Q: One lysine stands out on this bacterial target, a DUF2513 domain-containing protein. It sits on a helix beside a greasy strip of alanine, valine and leucine, and a 72-residue minibinder sets a glutamate against it. The two chains are these.
Target: MKVDKEYLKQLLEAFESAERPTTNIRELEAKGFHYDDDKFVFHTDILVDKGYIESFAQSARGVGYTMMGNGQRGWSVVPIRLTAFGHDFIESLNEPNVWAEIQANFKESSLDTISSVAKDLAKGYAKQKVKALLEAAGS
Starting minibinder: SRRIRRLLQQLLMEYFEKGLYGLLHPVGEFFKEEVRRRQRGVMSKEELERLIRELEEDYEAFIEWAERERAQ

The predicted pose of the binder on its target:
Amino acid sequence: MKVDKEYLKQLLEAFESAERPTTNIRELEAKGFHYDDDKFVFHTDILVDKGYIESFAQSARGVGYTMMGNGQRGWSVVPIRLTAFGHDFIESLNEPNVWAEIQANFKESSLDTISSVAKDLAKGYAKQKVKALLEAAGS
Amino acid sequence: SRRIRRLLQQLLMEYFEKGLYGLLHPVGEFFKEEVRRRQRGVMSKEELERLIRELEEDYEAFIEWAERERAQ
């Protein structure tokens, strides 16, 4: 299964929009993210593995599941939060120029590549904005 | 130099209003760097360093304000 960039961005936005410091799988399901779907598990597992989100469950996997003997998942409702790295990542993707460039030029890229490129692009656009502002002011 | 200080404030506010909080620090640093580049030879070294210190203070004041706003 490959990273779905649109789904990933929407999922991170769901974490970012939480009213409290943590959220959980029930709140995410209310936002349209069906937690026992393979797509949800795949994307949240890689976000946990890379440290963009974290779960407060110690004995569960990902954002609150365990593998049962019949191959199905057993779920616990545990607190999960967006980390500082996760906040930086979604913030860089919320810049329209960055998002457009990621969609056009990094369609098949890994999460690490997308995150690194998004951060670099966001800084590059900020630097250009500063230069343009000071040039226009005659400074 | 009052004009340059107002431009920093406006730019930081723009990034804050857009929710681009992780870019506030890079913006502040890029702004100071560009001011140094453009004002070299235009004002004295003493005047330029005073302006840079004022911009640093303005940035820190903005960050303190921004942190209080986000906590509400």
Which lysine is it, and what else does the binder touch?

A: It is the target's K129, held by a salt bridge from the binder's E14. Around it, L7 and L11 on the binder's helix 1 pack on the target's L133, and Y15 packs on A126. From helix 2, L23, F30, F31 and V35 cover a strip running from A122 to L134, while the backbone of G22 hydrogen-bonds to E91. The structures and the verdicts on binding are all computed; nothing here has been measured. The starting minibinder is the first template, and a mutant replaces it only if it is predicted to bind better.

Q: Take L7F+L23V. L7 packs on the target's L133, and L23, on helix 2, packs on A122 and K123. Does the double mutant sacrifice binding strength?

A: Yes, some predicted strength is sacrificed, so the template stays. The model no longer places the binder confidently, so neither new side chain has contacts to read. One change adds bulk and the other removes it, and either could upset a fitted greasy surface. The pair can't say which matters more.

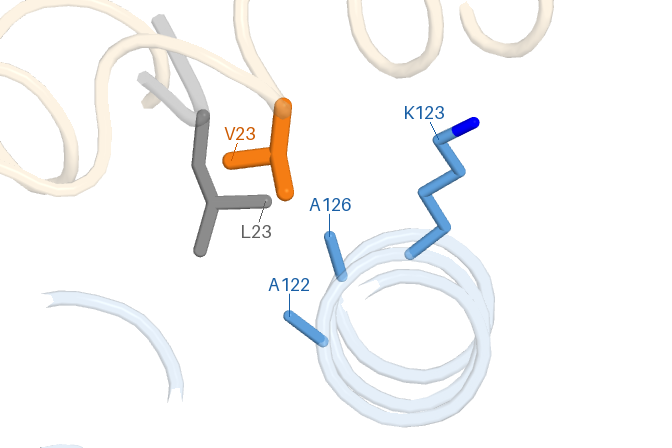
L23V in close-up, with the old side chain gray, the new one orange and the target's A122, K123 and A126 blue. Only one of the repeated predictions is pictured each time, with dashes for its possible hydrogen bonds; the discussion ignores those that don't recur across predictions.

Q: Next is P26Y, on helix 2, where the proline only grazes the target's K123. How does it change affinity for the target?

A: It probably lowers it, and by a lot. The binding pose becomes uncertain, and the template is kept. Proline is compact and rigid while tyrosine is large, so the swap may disturb how this stretch of helix sits against the target.

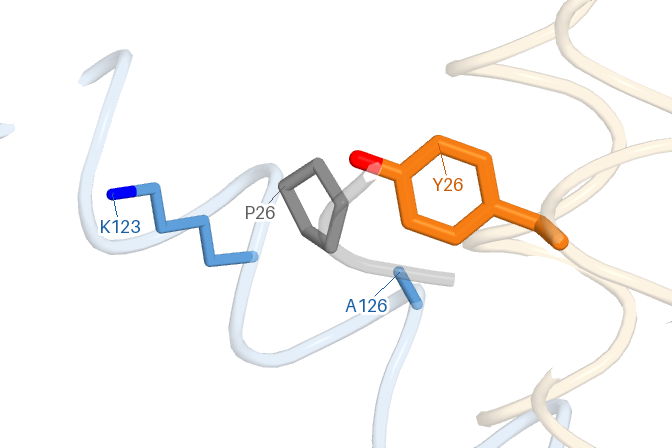
P26Y laid onto the earlier design's pose, with the target's K123 and A126.

Q: I4 is on helix 1 and has no steady contact with the target. How does I4Q alter the way the binder recognises it?

A: Predicted recognition worsens severely, and the template doesn't change. No reliable pose is left. Since I4 hardly meets the target, its role may lie inside the binder, where a greasy side chain could help the helices pack and a polar glutamine would not.

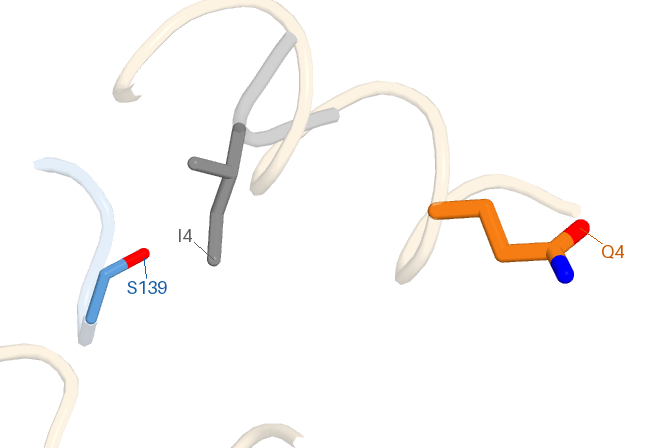
I4Q laid onto the earlier design's pose, with the target's S139.

Q: R38, on helix 2, packs on the target's L134 and E135. Should I prioritize R38K when choosing which binders to make?

A: There is no particular reason to; predicted binding is about the same, and R38 stays in the template. K38 forms a salt bridge with E135, and the binder's L20 also comes to pack on E95. Lysine keeps the positive charge, which probably explains why so little changes.

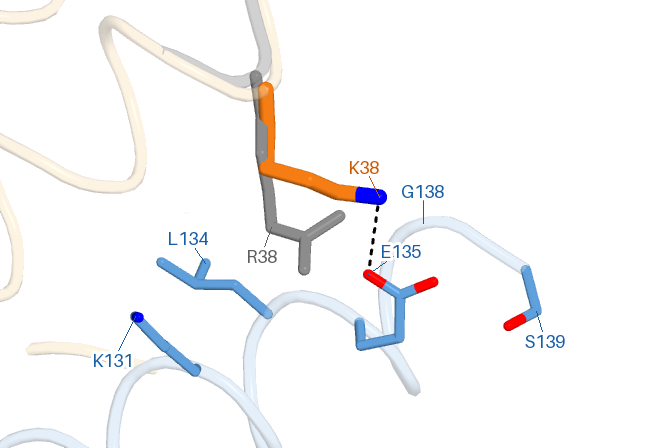
R38K in close-up, with the target's K131, L134, E135, G138 and S139.

Q: Say we engineered L7M+Y15W into the binder. L7 packs on the target's L133 and Y15 on A126, both from helix 1. Gain, loss, or no real change in binding?

A: A loss, by prediction, so the template holds. Yet the contacts look richer: M7 reaches L133, L134 and A137, W15 covers A126 and K129, and L20 packs on E95. They don't explain the result, and the pair doesn't show which change does the harm.

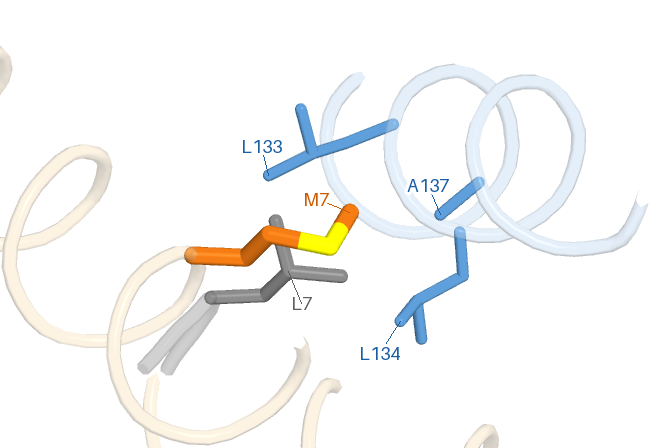
L7M in close-up, with the target's L133, L134 and A137.

Q: Back to R38, which packs on L134 and E135. Does R38Q, which gives up the charge, sacrifice binding strength?

A: No, predicted strength is preserved, more or less, and the template remains as it was. The side chain of Q38 hydrogen-bonds to the backbone of the target's L134 and packs on that residue. The binder's E34 now sits near E135, two like charges. A polar side chain seems to be enough here, even without the charge.

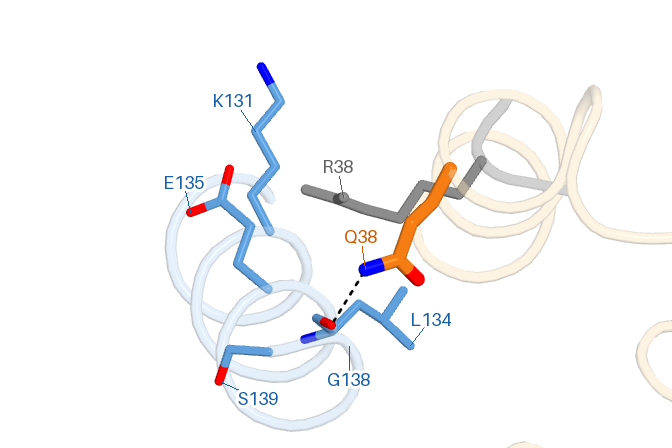
R38Q in close-up, with the target's K131, L134, E135, G138 and S139.

Q: Near the start of helix 1, R3 packs on the target's A137. How does R3M change affinity?

A: It probably raises it, so M3 enters the template. The contacts don't account for the gain, since M3 merely brushes A137. One possibility is that the binder benefits from carrying one less positive charge towards a lysine-rich surface.

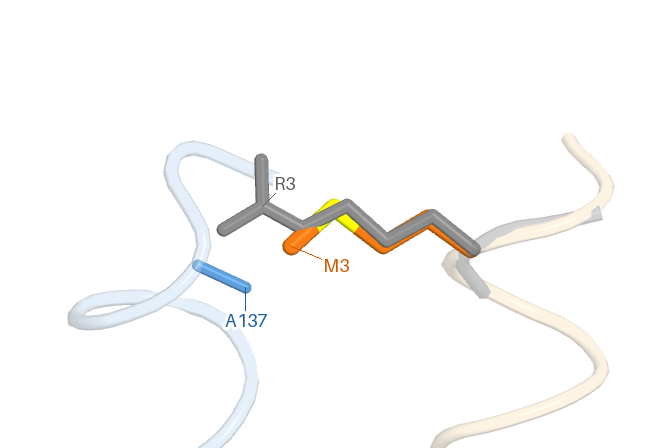
R3M in close-up, with the target's A137.

Q: On that template, consider G22F+P26Y. G22 gives a backbone hydrogen bond to the target's E91, and P26 grazes K123. How does the double mutant alter recognition?

A: Predicted recognition is roughly unchanged, so neither change is carried forward. F22 packs on D88, E91 and S92 and keeps the backbone bond, while Y26 packs on K123 and hydrogen-bonds to it. The backbone of Y21 also bonds to E91, but L11 loses V130 and R38 loses a salt bridge with E135. P26Y alone was predicted to be very damaging on the first template, so F22 may be offsetting that cost.

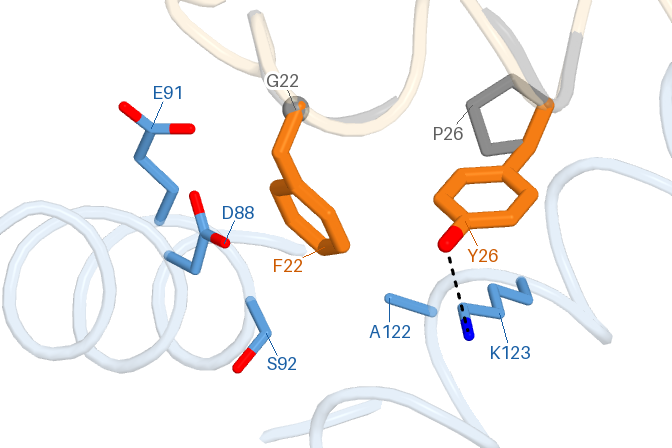
G22F+P26Y in close-up, with the target's D88, E91, S92, A122 and K123.

Q: Then P26Y by itself, on the template that has M3. The proline still only skims K123. Should I prioritize it?

A: No, deprioritize it; predicted binding falls steeply and the template stands. The pose is lost again, as it was without M3. The same tyrosine is tolerated beside F22, so the new aromatic at 22 probably does help hold the binder in place.

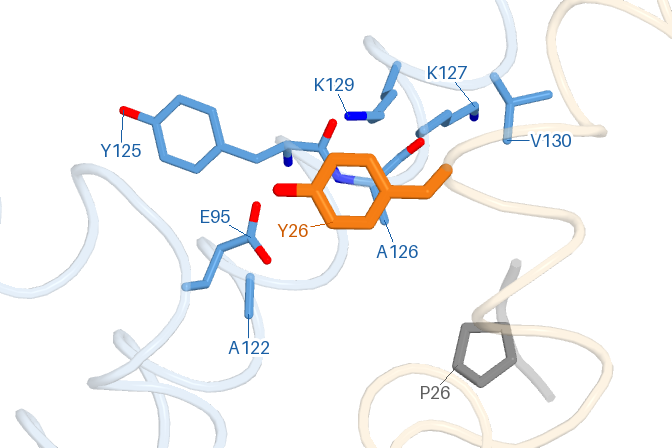
P26Y laid onto the earlier design's pose, with the target's E95, A122, Y125, A126, K127, K129 and V130.

Q: Say we engineered E14V+V27F. E14 makes the salt bridge with the target's K129, and V27, on helix 2, lightly touches A126 and V130. Gain, loss, or no real change?

A: A large predicted loss, and the template is kept. The binder can't be placed with confidence. Valine can't pair with K129, which is a likely cause, but the bulkier F27 came along with it and may share the blame.

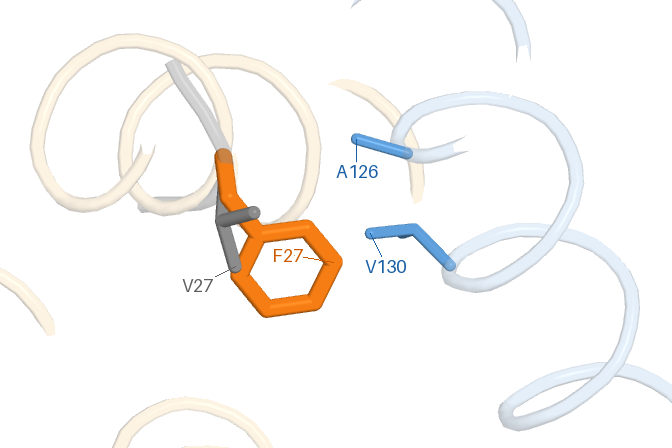
V27F laid onto the earlier design's pose, with the target's A126 and V130.

Q: What of V27A alone, at that same light contact with A126 and V130? Does it sacrifice binding strength?

A: Yes, a great deal of predicted strength is sacrificed, so V27 stays. No dependable pose remains. Alanine offers less greasy surface than valine, but such a faint contact hardly explains so large a drop.

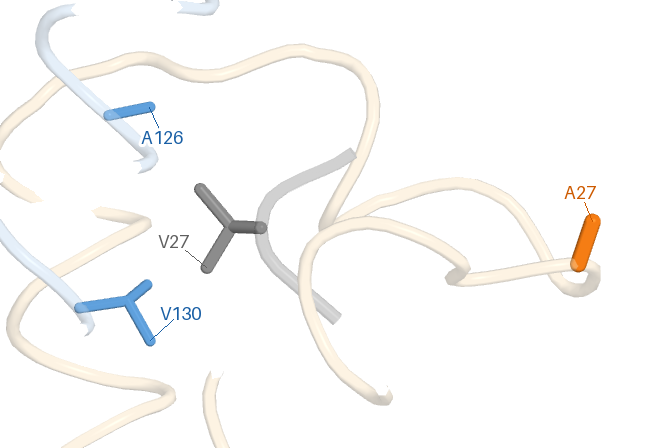
V27A laid onto the earlier design's pose, with the target's A126 and V130.

Q: Now K18G+G22F. K18, at the end of helix 1, lies close to the target's K129, like charge near like, and G22 bonds to E91 through its backbone. How does the double mutant change affinity?

A: It probably raises it, and both changes join M3 in the template. F22 packs on D88, E91 and S92 and keeps its backbone bond. L20 and Y21 now pack on E91, with a backbone bond from Y21 as well, though L11 loses V130 and R38 its salt bridge with E135. G18 has no steady contact. The added aromatic surface and the removal of a repelling charge could both help, but K18G is never tried alone.

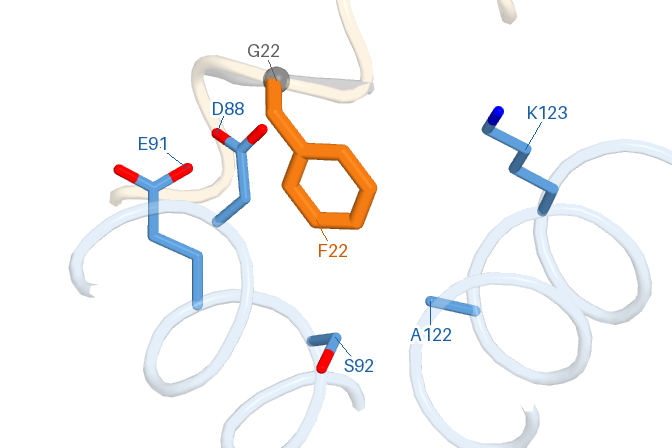
G22F in close-up, with the target's D88, E91, S92, A122 and K123.

Q: E14D keeps the negative charge that faces the target's K129 but shortens the side chain. How does it alter recognition?

A: Predicted recognition worsens sharply, and E14 remains in the template. The pose is no longer trustworthy. Aspartate may simply be too short to keep the salt bridge that glutamate makes.

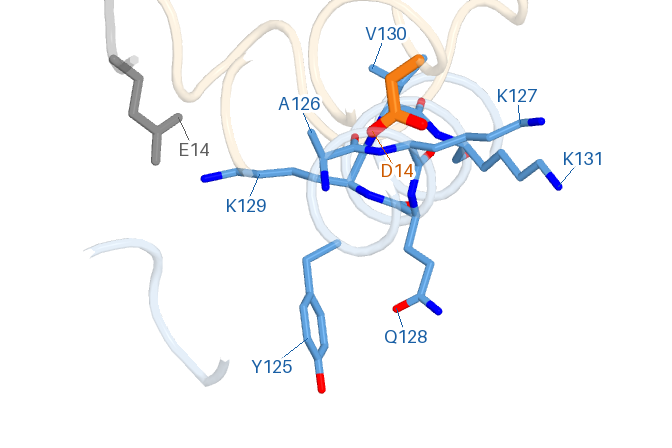
E14D laid onto the earlier design's pose, with the target's Y125, A126, K127, Q128, K129, V130 and K131.

Q: R38 again, packed on L134 and E135. Should I prioritize R38M?

A: No, deprioritize it; predicted binding falls far, and the template keeps its arginine. The model finds no settled pose. Methionine can still be greasy against L134 but offers nothing polar to E135, whereas lysine and glutamine, tried on the first template, both did about as well as arginine.

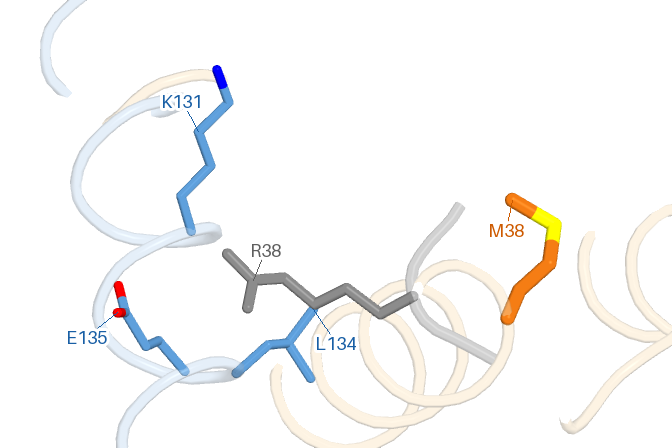
R38M laid onto the earlier design's pose, with the target's K131, L134 and E135.

Q: F30, on helix 2, packs on the target's K123, A126, K127 and V130. Say we engineered F30Y. Gain, loss, or no real change?

A: A heavy loss, by prediction, so the phenylalanine stays. The binder's placement becomes unclear. Tyrosine keeps the ring but adds a polar hydroxyl, which may sit badly in a largely greasy contact.

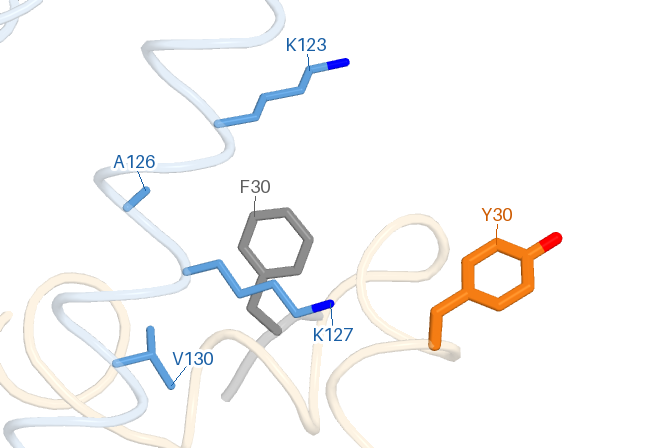
F30Y laid onto the earlier design's pose, with the target's K123, A126, K127 and V130.

Q: And F30I+R38S, which takes the ring away from those four residues and shortens the side chain at L134 and E135? Does it sacrifice binding strength?

A: Yes, predicted strength drops greatly, and the template is unaltered. Again no firm pose emerges. Isoleucine is greasy but has no aromatic ring, and serine is much shorter than arginine; the two effects can't be separated.

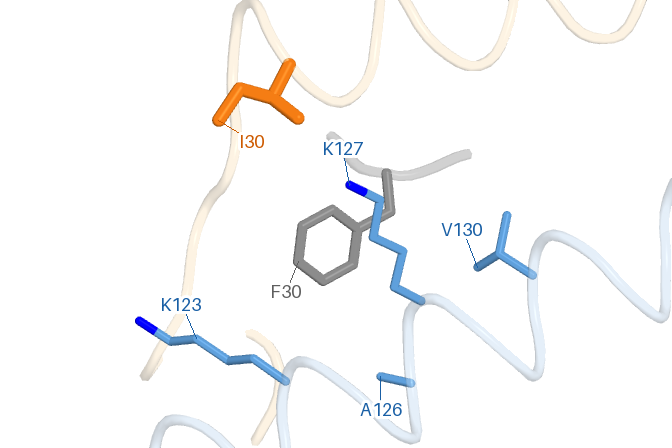
F30I laid onto the earlier design's pose, with the target's K123, A126, K127 and V130.

Q: L20, in the loop between the helices, packs on the target's E91 and E95. Y21, just after it, packs on E91 and bonds to it through its backbone. How does L20H+Y21N change affinity?

A: It probably lowers it drastically, so both residues are retained. The predicted complex loses its definition. Both changes replace greasy or aromatic surface with something more polar, which may weaken the hold on this end of the site, though the pair doesn't reveal which one counts.

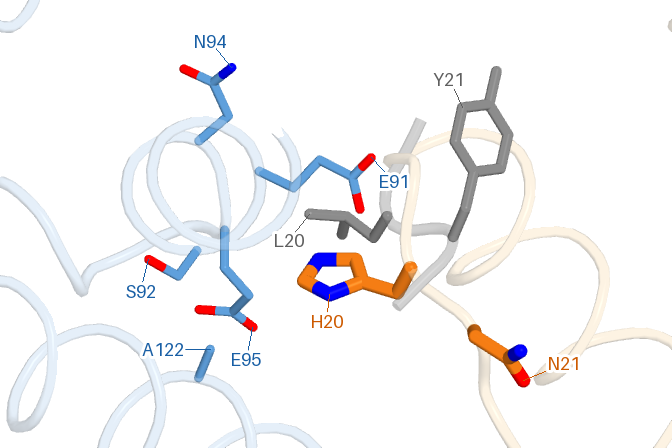
L20H+Y21N laid onto the earlier design's pose, with the target's E91, S92, N94, E95 and A122.

Q: E34, on helix 2, packs on the target's K131 and L134. How does E34V alter recognition?

A: Predicted recognition worsens badly, and E34 stays. The pose can't be trusted. Valine could still pack on L134 but lacks the negative charge that suits K131, a plausible reason for the fall.

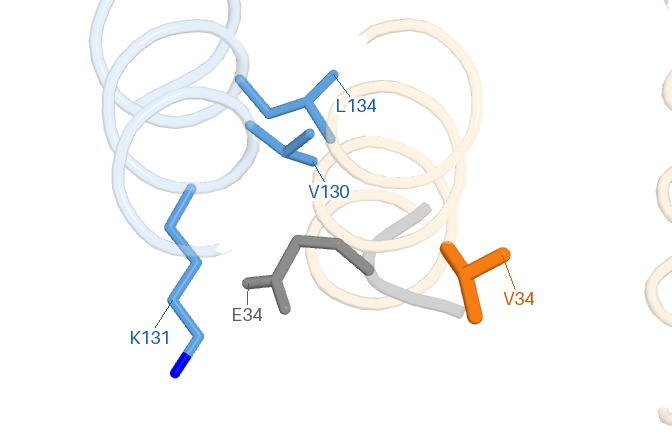
E34V laid onto the earlier design's pose, with the target's V130, K131 and L134.

Q: Which design does that leave in front?

A: The template carrying R3M, K18G and G22F, predicted to bind far better than the starting minibinder.
Best design: SRMIRRLLQQLLMEYFEGGLYFLLHPVGEFFKEEVRRRQRGVMSKEELERLIRELEEDYEAFIEWAERERAQ

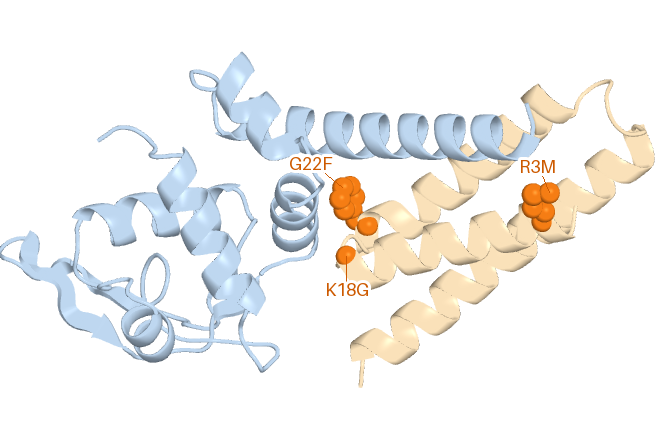
The whole final complex, with the target pale blue, the binder pale orange and the side chains that differ from the start shown as orange spheres.

Q: So what does this target want from a binder?

A: The predictions favor a greasy face edged with well-placed charge. At the centre, position 30 calls for phenylalanine against K123, A126, K127 and V130; a hydroxyl there is costly, and losing the ring looks unwise, though isoleucine was only tried alongside R38S. Position 14 wants glutamate for K129, since even aspartate fails. Position 34 also favors glutamate over valine, near K131.

Position 38, beside L134 and E135, accepts arginine, lysine or glutamine, but not methionine. At the E91 end, an aromatic at 22 looks valuable: it accompanies a gain with K18G and appears to rescue P26Y. Keeping L20 and Y21 seems prudent, although they were only changed together. The same caution covers L7 and L23, whose replacements came in pairs that did worse.

Avoid tyrosine at 26 without F22, and don't dismiss residues that touch the target little: I4Q and V27A are both predicted to be very damaging. Methionine at 3 is favored over arginine, for reasons the contacts don't show. Removing the lysine at 18 may help too, but that remains unseparated from G22F.